# Fitting an antibody to a bacterial monooxygenase

An arginine in a loop of the target, an antibiotic biosynthesis monooxygenase from Pseudomonadota, meets the starting antibody Fv in two ways: it pairs with a glutamate and packs against a valine. All structures and binding changes here are computed predictions, not laboratory measurements.

Target sequence: MGGGTLVIIIAGYTRAERQKRDAAVEAFAEMARRARKQEGCLDLSISSDSVDPERINIFECWRDQQAWNAWRKIAKAPRVALREAHVKLYRSDKAEEPFSRNPRRRSSSRIGNSQ

Starting design: VH: EVQLVESGGGLVQPGGSLRLSCAASGFTVRNYLMNWVRQAPGKGLEWVGEILNILGWGTTHYAESVKGRFTISRDDSKNSLYLQMNSLKTEDTAVYYCARDNVGVPSPSDKNPYEGPWGQGTTVTVSS VL: DIVMTQTPLSLSVTPGQPASISCKSSQSLVDPQGDTKLNWVLQKPGQSPQRLIYEVSKRASGVPDRFSGSGSGTDFTLKISRVEAEDVGVYYCMQSAEPLTFGQGTKLEIK

Co-folded model of the target and the binder:
Amino acid sequence: MGGGTLVIIIAGYTRAERQKRDAAVEAFAEMARRARKQEGCLDLSISSDSVDPERINIFECWRDQQAWNAWRKIAKAPRVALREAHVKLYRSDKAEEPFSRNPRRRSSSRIGNSQ
Amino acid sequence: EVQLVESGGGLVQPGGSLRLSCAASGFTVRNYLMNWVRQAPGKGLEWVGEILNILGWGTTHYAESVKGRFTISRDDSKNSLYLQMNSLKTEDTAVYYCARDNVGVPSPSDKNPYEGPWGQGTTVTVSS
Amino acid sequence: DIVMTQTPLSLSVTPGQPASISCKSSQSLVDPQGDTKLNWVLQKPGQSPQRLIYEVSKRASGVPDRFSGSGSGTDFTLKISRVEAEDVGVYYCMQSAEPLTFGQGTKLEIK
């Protein structure tokens, strides 16, 4: 059970000048469509923030390291002007339902379990 | 101060290998598109290759004349850019520059992210 | 590949007189955000290249205001209103909308 492959999550944000933020987001659309078709892509989203007019949210989720590495070799990101990068890689050995119908079962059995 | 310092140039025979280094200070290399550019004696500037910033997933691209022989890499812990040159030919003789592109994700401390510095260059001579 | 064509390739100017260099690109240099990625680079004798102008007309920090860039579409111009001795060197136009390509260079000399 232990030692299995880890899901790869890339999460965070970047920023662009307000007047150029939506154009930058749209420029990523073609890349996002290609990524979502890749073997092992669970999700990829590059989107405008609903609060900060300069903020672009970044989320990727890949089945394992190999799937993400394969994508990185062929990703062709657009050439856009960005101002900051605040992005981290997270590794997880499990995905769980965030809202349980039976909290007692959740507390009694699930710390440290893999899926 | 923003600086780029190339090193690793020298004399090498055809078919040989050489690794150039570009040490950066004053900015974080992984946040910028970085280029290698060369200049043969008496000639103009020629693009060699690029490595995209972290949001471009570090993708590399190369001029057709060097594709398959040259490899660009980045070591984020050393804030450095590298050019591995294999199967060198006499036409690879040039001064090699690293340069920061003005397309990037500047650090918060950068006031003018469009000032793209160039290094001073390192000379590679490929000859028998 | 975007081809950059410079004219003239050599220019000899009396100090105090204006100079003009033309650059044509084989295709549009406009990026997804609407910025035109045309640059001018100067290489003074014995020195590394340095950027003078970016985004057609914006001067890099420390560049004197006698340097000005203009253009639209695929046609661009660098002008020096009054050439000084320190302006000698080779001027390159450079596009950064795609992997970099350079014009052939224009060598500027003082008469």
């Amino acid at each position: 059970m232990g030692g299995g492959t880890l899901v790869i999550i890339i999460a965070g944000y970047t920023r662009a000048e307000r007047q150029k933020r939506d154009a930058a987001v749209e420029a990523f659309a073609e890349m996002a469509r290609r990524a979502r078709k890749q073997e092992g892509c669970l999700d990829l989203s590059i989107s405008s923030d609903s609060v900060d007019p300069e903020r672009i949210n970044i989320f990727e989720c890949w089945r394992d390291q190999q799937a993400w590495n394969a994508w990185r070799k062929i990703a062709k990101a657009p050439r856009v002007a960005l101002r900051e990068a605040h992005v981290k890689l997270y590794r997880s050995d499990k995905a769980e339902e965030p809202f349980s119908r039976n909290p007692r079962r959740r507390s009694s059995s699930r710390i440290g379990n893999s899926q | 101060e923003v600086q780029l310092v190339e090193s690793g140039g020298g004399l090498v025979q055809p078919g040989g290998s050489l690794r150039l280094s570009c040490a950066a200070s004053g900015f974080t290399v992984r946040n910028y598109l970085m280029n290698w550019v060369r200049q043969a004696p008496g000639k103009g500037l020629e693009w060699v290759g690029e490595i995209l910033n972290i949001l471009g997933w570090g993708t590399t691209h190369y001029a057709e004349s060097v594709k398959g022989r040259f490899t660009i890499s980045r070591d984020d812990s050393k804030n450095s850019l590298y050019l591995q040159m294999n199967s060198l030919k006499t036409e690879d003789t040039a001064v090699y520059y690293c340069a920061r592109d003005n397309v990037g994700v500047p650090s918060p401390s950068d006031k003018n992210p469009y000032e793209g510095p160039w290094g001073q260059g390192t000379t590679v001579t490929v000859s028998s | 590949d975007i081809v950059m064509t410079q004219t003239p390739l050599s220019l000899s100017v009396t100090p105090g007189q204006p100079a003009s260099i033309s650059c044509k690109s084989s295709q549009s240099l406009v990026d997804p955000q609407g910025d035109t990625k045309l640059n001018w680079v100067l290489q003074k004798p014995g020195q590394s290249p340095q950027r003078l102008i970016y985004e057609v007309s914006k001067r890099a920090s420390g560049v004197p205001d006698r340097f000005s860039g203009s253009g639209s579409g695929t046609d661009f111009t660098l002008k020096i209103s009054r050439v000084e001795a320190e302006d000698v060197g080779v001027y390159y136009c450079m596009q950064s909308a795609e992997p970099l390509t350079f014009g052939q260079g224009t060598k500027l000399e003082i008469k």

Binder residues carry H: for the heavy chain or L: for the light, and target residues have no prefix. Numbering is sequential along each chain, not by an antibody scheme. Each round applies replacements to the parent sequence, the best design so far.

At the start, that arginine, R79, forms its salt bridge with H:E50. CDR-H2 reaches the nonpolar F28, M31 and I58, CDR-H3 follows L82 through A85, and CDR-L1 sits by K20.

## Round 1

H:L52 has no steady contact, H:T59 hydrogen-bonds to the A75 backbone, and H:V105 lies against L82, E84 and A85. Are H:L52F, H:T59S and H:V105T bad news for binding?

No, good news: predicted binding rises, and this becomes the parent sequence. H:F52 rests on A77 and R79, H:S59 only grazes R72 and K76, and H:T105 keeps the valine's partners. The aromatic ring may fill unused space, though its effect is not isolated.

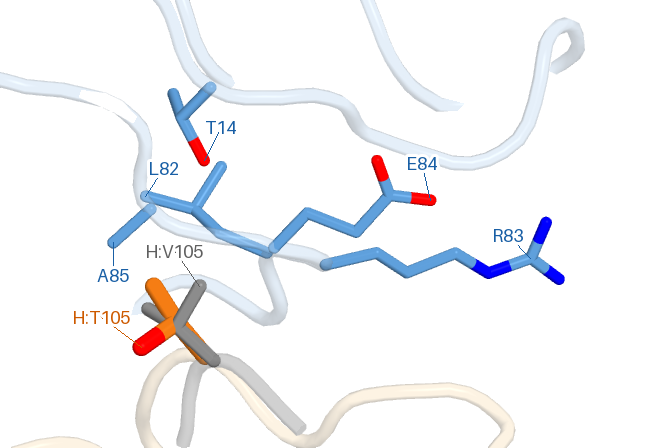
H:V105T is shown near L82, E84 and A85, with the old side chain gray, the new one orange and target residues blue. Each close-up shows one of several predicted models, with close polar atoms joined by dashes; the text follows the consensus of the predictions, so the two can differ.

## Round 2

H:N53 has no steady partner, while H:T105 touches L82, E84 and A85. Would you expect H:N53D with H:T105I to help the binder engage?

Yes, the pair is predicted to help and is carried forward. H:D53 still lacks a steady contact, but H:I105 adds R83. Nearby, H:I54 gains F28 and A77, while H:W57 loses R72. Extra nonpolar packing plausibly outweighs the losses.

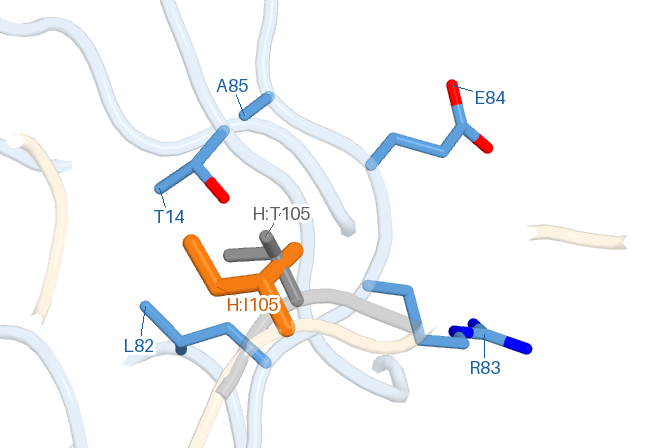
H:T105I is shown with T14 and L82 through A85.

## Round 3

H:G58 shares a backbone hydrogen bond with K76, and H:I105 covers L82 through A85. Would H:G58I with H:I105V hurt the binder's grip?

No, modelled binding holds about steady, and the parent sequence stays. H:I58 adds a backbone bond to R72 and leans on R72 and K73, while H:V105 gives up R83. The gains and losses may cancel.

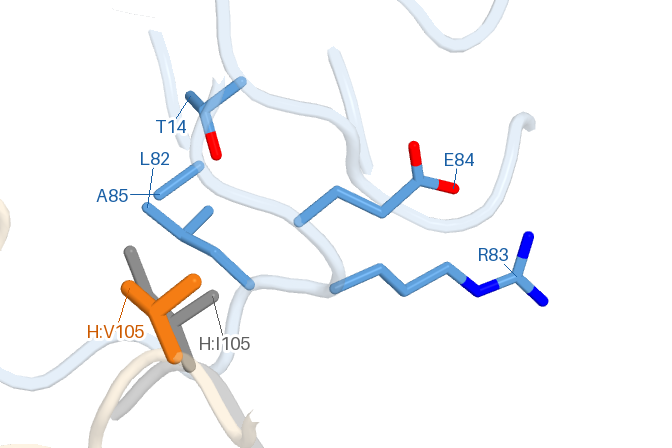
H:I105V is shown with T14 and L82 through A85.

## Round 4

H:S59 touches K76 and bonds to the A77 backbone, H:I105 covers L82 through A85, and L:S96 grazes R79. Do H:S59T, H:I105V and L:S96D weaken or strengthen binding?

They weaken predicted binding and are dropped. H:V105 keeps its partners, but H:T59 loses the A77 bond, and L:D96 forms no salt bridge with R79. CDR-H2 also loses some packing against F28 and I58, suggesting a less snug loop.

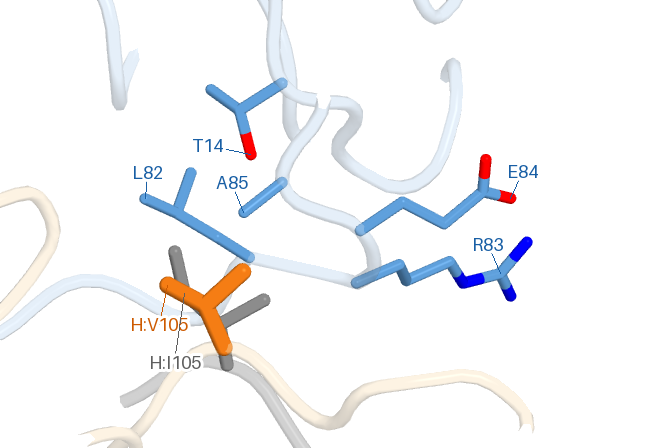
H:I105V is shown beside L82, R83, E84 and A85.

## Round 5

H:L33 brushes R79, H:L55 nestles against T14, I58 and A85, and H:Y114 has no steady contact. Do H:L33F, H:L55I and H:Y114I spell trouble?

Yes, computed binding suffers badly, so the parent sequence stands. H:F33 now packs against R79, and H:I114 remains unengaged. H:I55 trades T14 and I58 for V87, while H:I54 leaves F28 and A77. Isoleucine branches closer to the backbone than leucine and may fit this patch poorly.

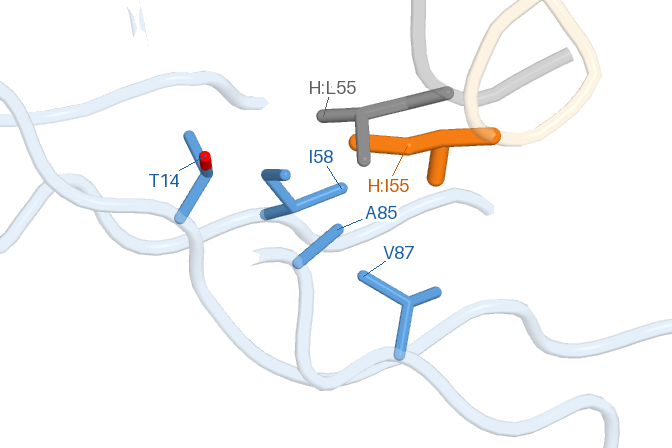
H:L55I is shown with T14, I58, A85 and V87.

## Round 6

H:F52 covers A77 through R79, and H:W57 fills a pocket that includes F28, M31, I46, E60 and W71. H:S59 contacts K76 and A77, while L:Q33 meets K20, A24, V80 and A81. Should H:F52Y, H:W57L, H:S59D and L:Q33K help engagement?

No, they are predicted to hinder it greatly and are discarded. H:L57 leaves the pocket for R72 and K73, H:D59 loses the A77 bond, and H:L55 loses its packing. H:Y52 gains a bond to the P78 backbone and L:K33 a salt bridge with E17, but these probably cannot repay the lost nonpolar burial.

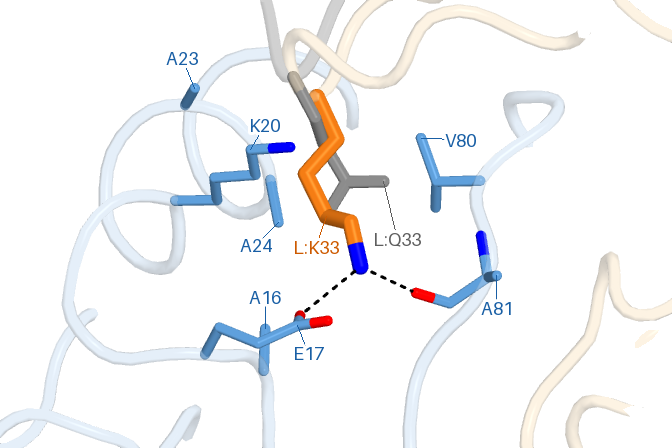
L:Q33K is shown with E17, K20, A24, V80 and A81.

## Round 7

H:N102 grazes A81, while L:Q33 touches K20, A24 and V80 and hydrogen-bonds to the A81 backbone. Would H:N102M with L:Q33W loosen the grip?

Yes, expected binding weakens, and neither is kept. H:M102 remains peripheral. L:W33 spreads onto A23, A27 and R79 but loses the A81 bond, and L:A97 loses its backbone bond to R79. Broader packing may be a poor exchange for these hydrogen bonds.

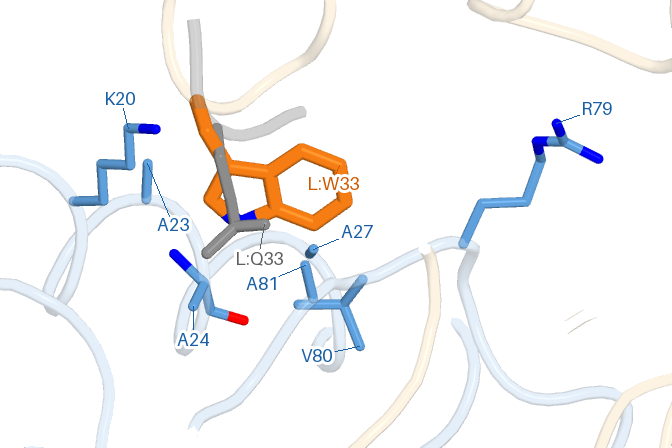
L:Q33W is shown with K20, A23, A24, A27 and R79 through A81.

## Round 8

H:I54 rests on F28, A77 and V80, and L:P99 skims R79. Does H:I54L with L:P99A weaken or strengthen binding?

Neither: the prediction is about level, leaving the parent sequence in place. H:L54 keeps F28 and A77 and swaps V80 for L82, while L:A99 still skims R79. Trading one nonpolar neighbour for another seems to cost little.

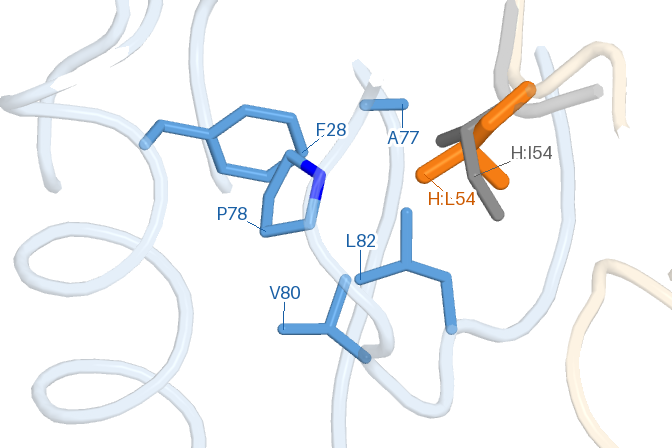
H:I54L is shown with F28, A77, V80 and L82.

## Round 9

H:N102 grazes A81, H:V103 leans on R79, H:I105 covers L82 through A85, and the L:E98 backbone bonds to R79. Are H:N102G, H:V103A, H:I105V and L:E98G bad news?

Yes, modelled binding suffers, and the set is dropped. H:G102 has no steady contact, H:A103 only brushes V80, H:V105 loses R83, and L:G98 loses the R79 bond. Smaller side chains and flexible glycines probably leave R79 less well held.

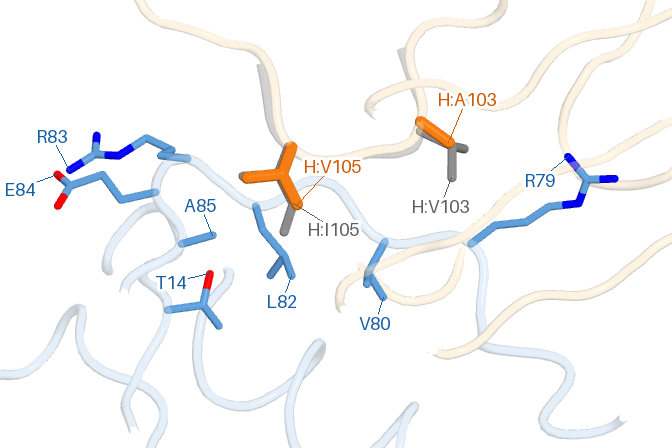
H:I105V and H:V103A are shown with R79, V80 and L82 through A85.

## Round 10

H:S59 touches K76 and bonds to the A77 backbone, while L:S96 just reaches R79. Would you expect H:S59Q with L:S96V to help?

No, predicted engagement falls, so the parent sequence remains. Both new residues keep the old contacts, which leaves the decline locally unexplained. The cause may be indirect, since H:F52 loses P78 and H:I54 loses F28 and A77.

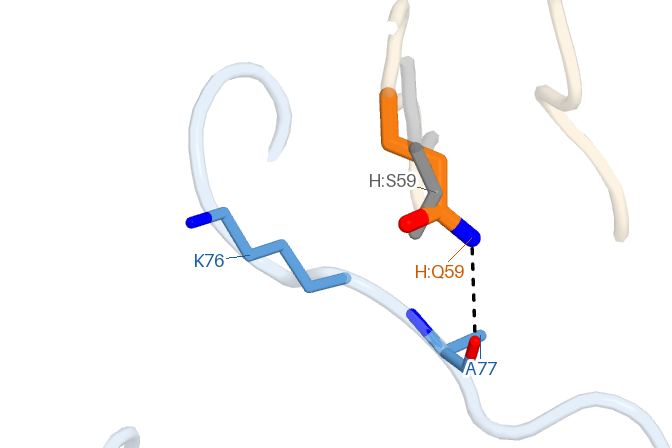
H:S59Q is shown with K76 and A77.

## Round 11

Backbone hydrogen bonds join H:G58 to K76 and H:G104 to V80 and L82. H:N102 grazes A81, and L:D35 forms a salt bridge with K20. Would H:G58A, H:N102Y, H:G104Y and L:D35N hurt the grip?

Yes, computed binding weakens, and none is retained. H:A58 gains R72 and K73, and H:Y102 has no steady partner. H:Y104 loses the V80 bond, while L:N35 holds K20 by a hydrogen bond and packing. The lost backbone bond and charge pair may both matter.

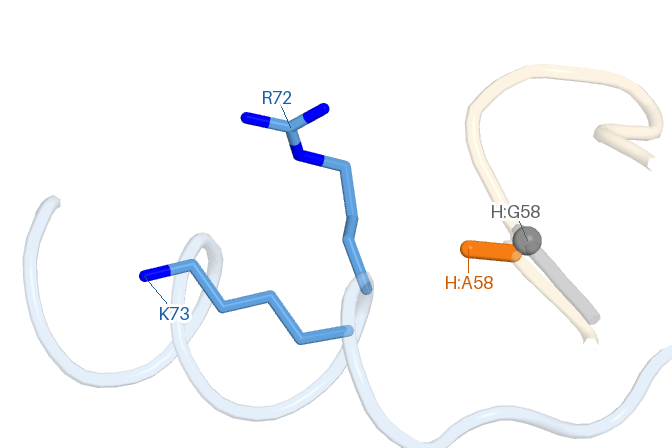
H:G58A is shown with R72 and K73.

## Round 12

H:I54 touches F28, A77 and V80, H:G58 bonds to K76, H:I105 covers L82 through A85, and L:P32 skims A23, A27 and R79. Do H:I54L, H:G58I, H:I105V and L:P32S weaken or strengthen binding?

They strengthen predicted binding, giving a new parent sequence. H:L54 swaps V80 for L82, H:V105 keeps its partners, and L:S32 makes only light contact. H:I58 packs against R72, and both it and H:G56 bond to R72 through their backbones.

These bonds may seat CDR-H2 better, but they also appear in rounds 3 and 8, which try the same heavy-chain replacements with no clear gain. The contacts do not reveal whether L:P32S or the combination makes the difference.

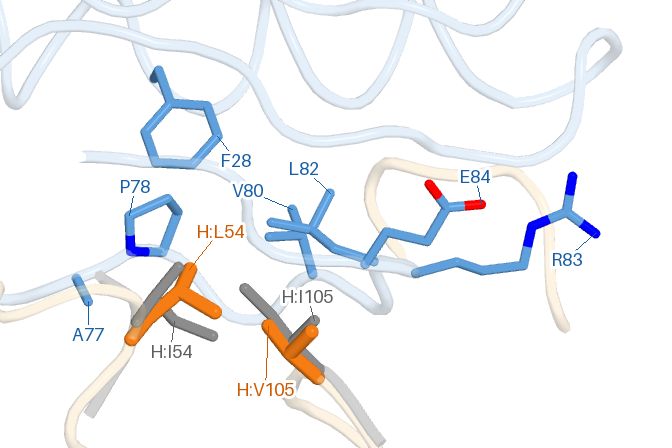
H:I105V and H:I54L are shown with F28, A77, V80 and L82 through E84.

## Round 13

H:L55 rests on T14 and A85, and the L:E98 backbone bonds to R79. Is H:L55S with L:E98A bad news for binding?

Yes, predicted binding falls sharply, and the pair is dropped. L:A98 preserves the backbone bond, but H:S55 loses T14 and scarcely reaches A85. Small, polar serine probably cannot replace leucine's packing, though removing a negative charge near R79 may contribute.

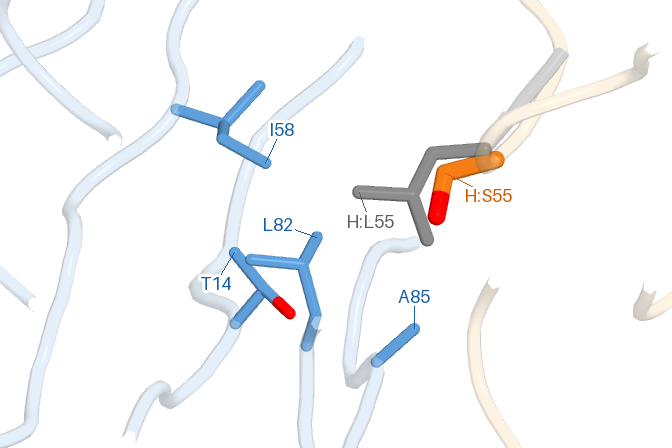
H:L55S is shown with T14, I58, L82 and A85.

## Round 14

H:W57 fills its pocket and hydrogen-bonds to E60, while L:D35 pairs with K20. Would you expect H:W57I with L:D35Y to aid engagement?

No, modelled engagement is far poorer, and the parent sequence stands. H:I57 touches M31 and A75 through A77 but loses F28, I46, I58, E60 and W71. L:Y35 bonds to E17 and leans on K20 without a salt bridge. As in round 6, a smaller aliphatic residue seems unable to replace tryptophan, although the lost charge pair could also count.

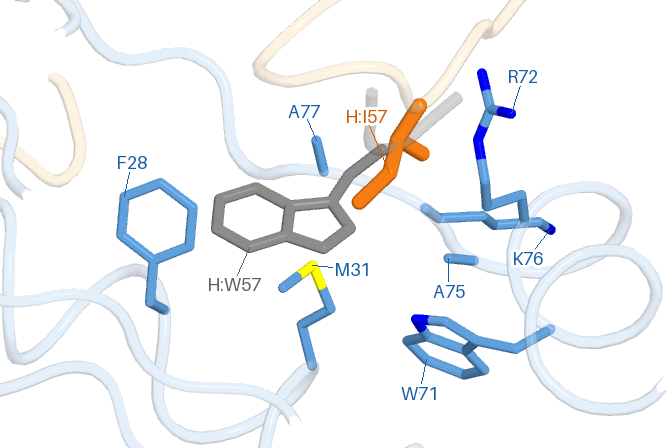
H:W57I is shown with F28, M31, W71 and A75 through A77.

## Round 15

H:D53 grazes R72, and H:L54 sits against F28, A77 and L82. Would H:D53E with H:L54F hurt the grip?

Yes, expected binding weakens greatly, and neither is kept. H:E53 gains a salt bridge with R72 and H:F54 adds V80, yet H:G104 loses its backbone bonds to V80 and L82. The bulky ring may disturb the target loop where it pairs with CDR-H3.

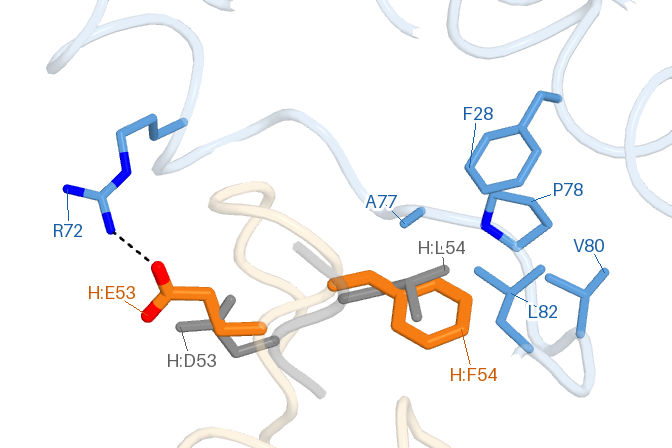
H:L54F and H:D53E are shown with F28, R72, A77, V80 and L82.

## Round 16

H:D53 brushes R72, the H:G56 backbone bonds to R72, and H:P106 skims L82. Do H:D53N, H:G56R and H:P106I weaken or strengthen binding?

They weaken predicted binding severely and are discarded. H:N53 has no steady contact, H:R56 keeps the R72 bond and adds W68, and H:I106 gains a backbone bond with L82. H:I58 loses its K76 bond, but the contacts hardly explain so large a fall. Added positive charge near R72 or altered loop shapes may be responsible.

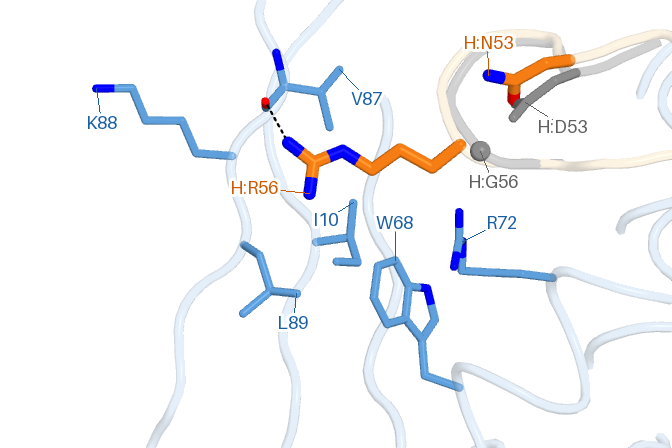
H:G56R and H:D53N are shown with W68, R72 and V87 through L89.

## What this target wants from a binder

The best design comes from round 12. It is predicted to bind far better than the start, with a confidently modelled interface, and carries H:L52F, H:N53D, H:I54L, H:G58I, H:T59S and L:P32S.

Final design: VH: EVQLVESGGGLVQPGGSLRLSCAASGFTVRNYLMNWVRQAPGKGLEWVGEIFDLLGWISTHYAESVKGRFTISRDDSKNSLYLQMNSLKTEDTAVYYCARDNVGVPSPSDKNPYEGPWGQGTTVTVSS VL: DIVMTQTPLSLSVTPGQPASISCKSSQSLVDSQGDTKLNWVLQKPGQSPQRLIYEVSKRASGVPDRFSGSGSGTDFTLKISRVEAEDVGVYYCMQSAEPLTFGQGTKLEIK

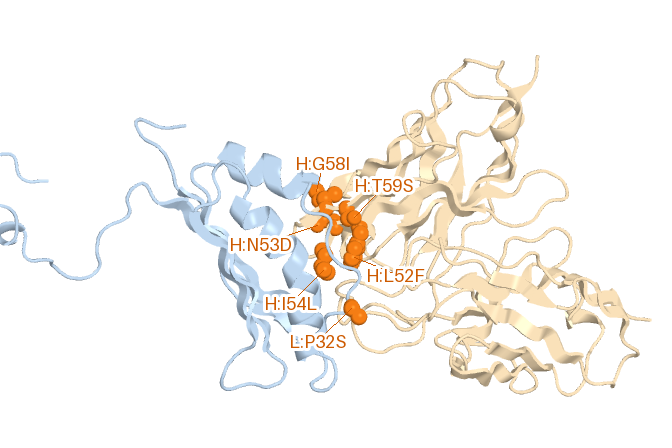
The final complex is shown with the target pale blue, the binder pale orange and side chains that differ from the start as orange spheres.

Because every round combines replacements, preferences at single positions are inferences. The predictions favor a nonpolar CDR-H2 core. Tryptophan at H:57 fills the pocket around F28, M31 and W71 and bonds to E60, leucine at H:55 covers T14 and A85, and leucine or isoleucine suits H:54.

Around that core, they favor glycine at H:56 and H:104, where the backbone bonds to the target, a small serine at H:59, and valine or isoleucine at H:105. Glutamine at L:33 reaches the A81 backbone, and acidic L:D35 pairs with K20. H:E50 pairs with R79, though no round tests it.

The predictions disfavor sets that shrink H:W57, shorten or reshape H:L55, put an aromatic ring at H:54, enlarge H:G56 or H:G104, or neutralize L:D35. A new salt bridge does not appear to compensate for lost core packing or backbone pairing.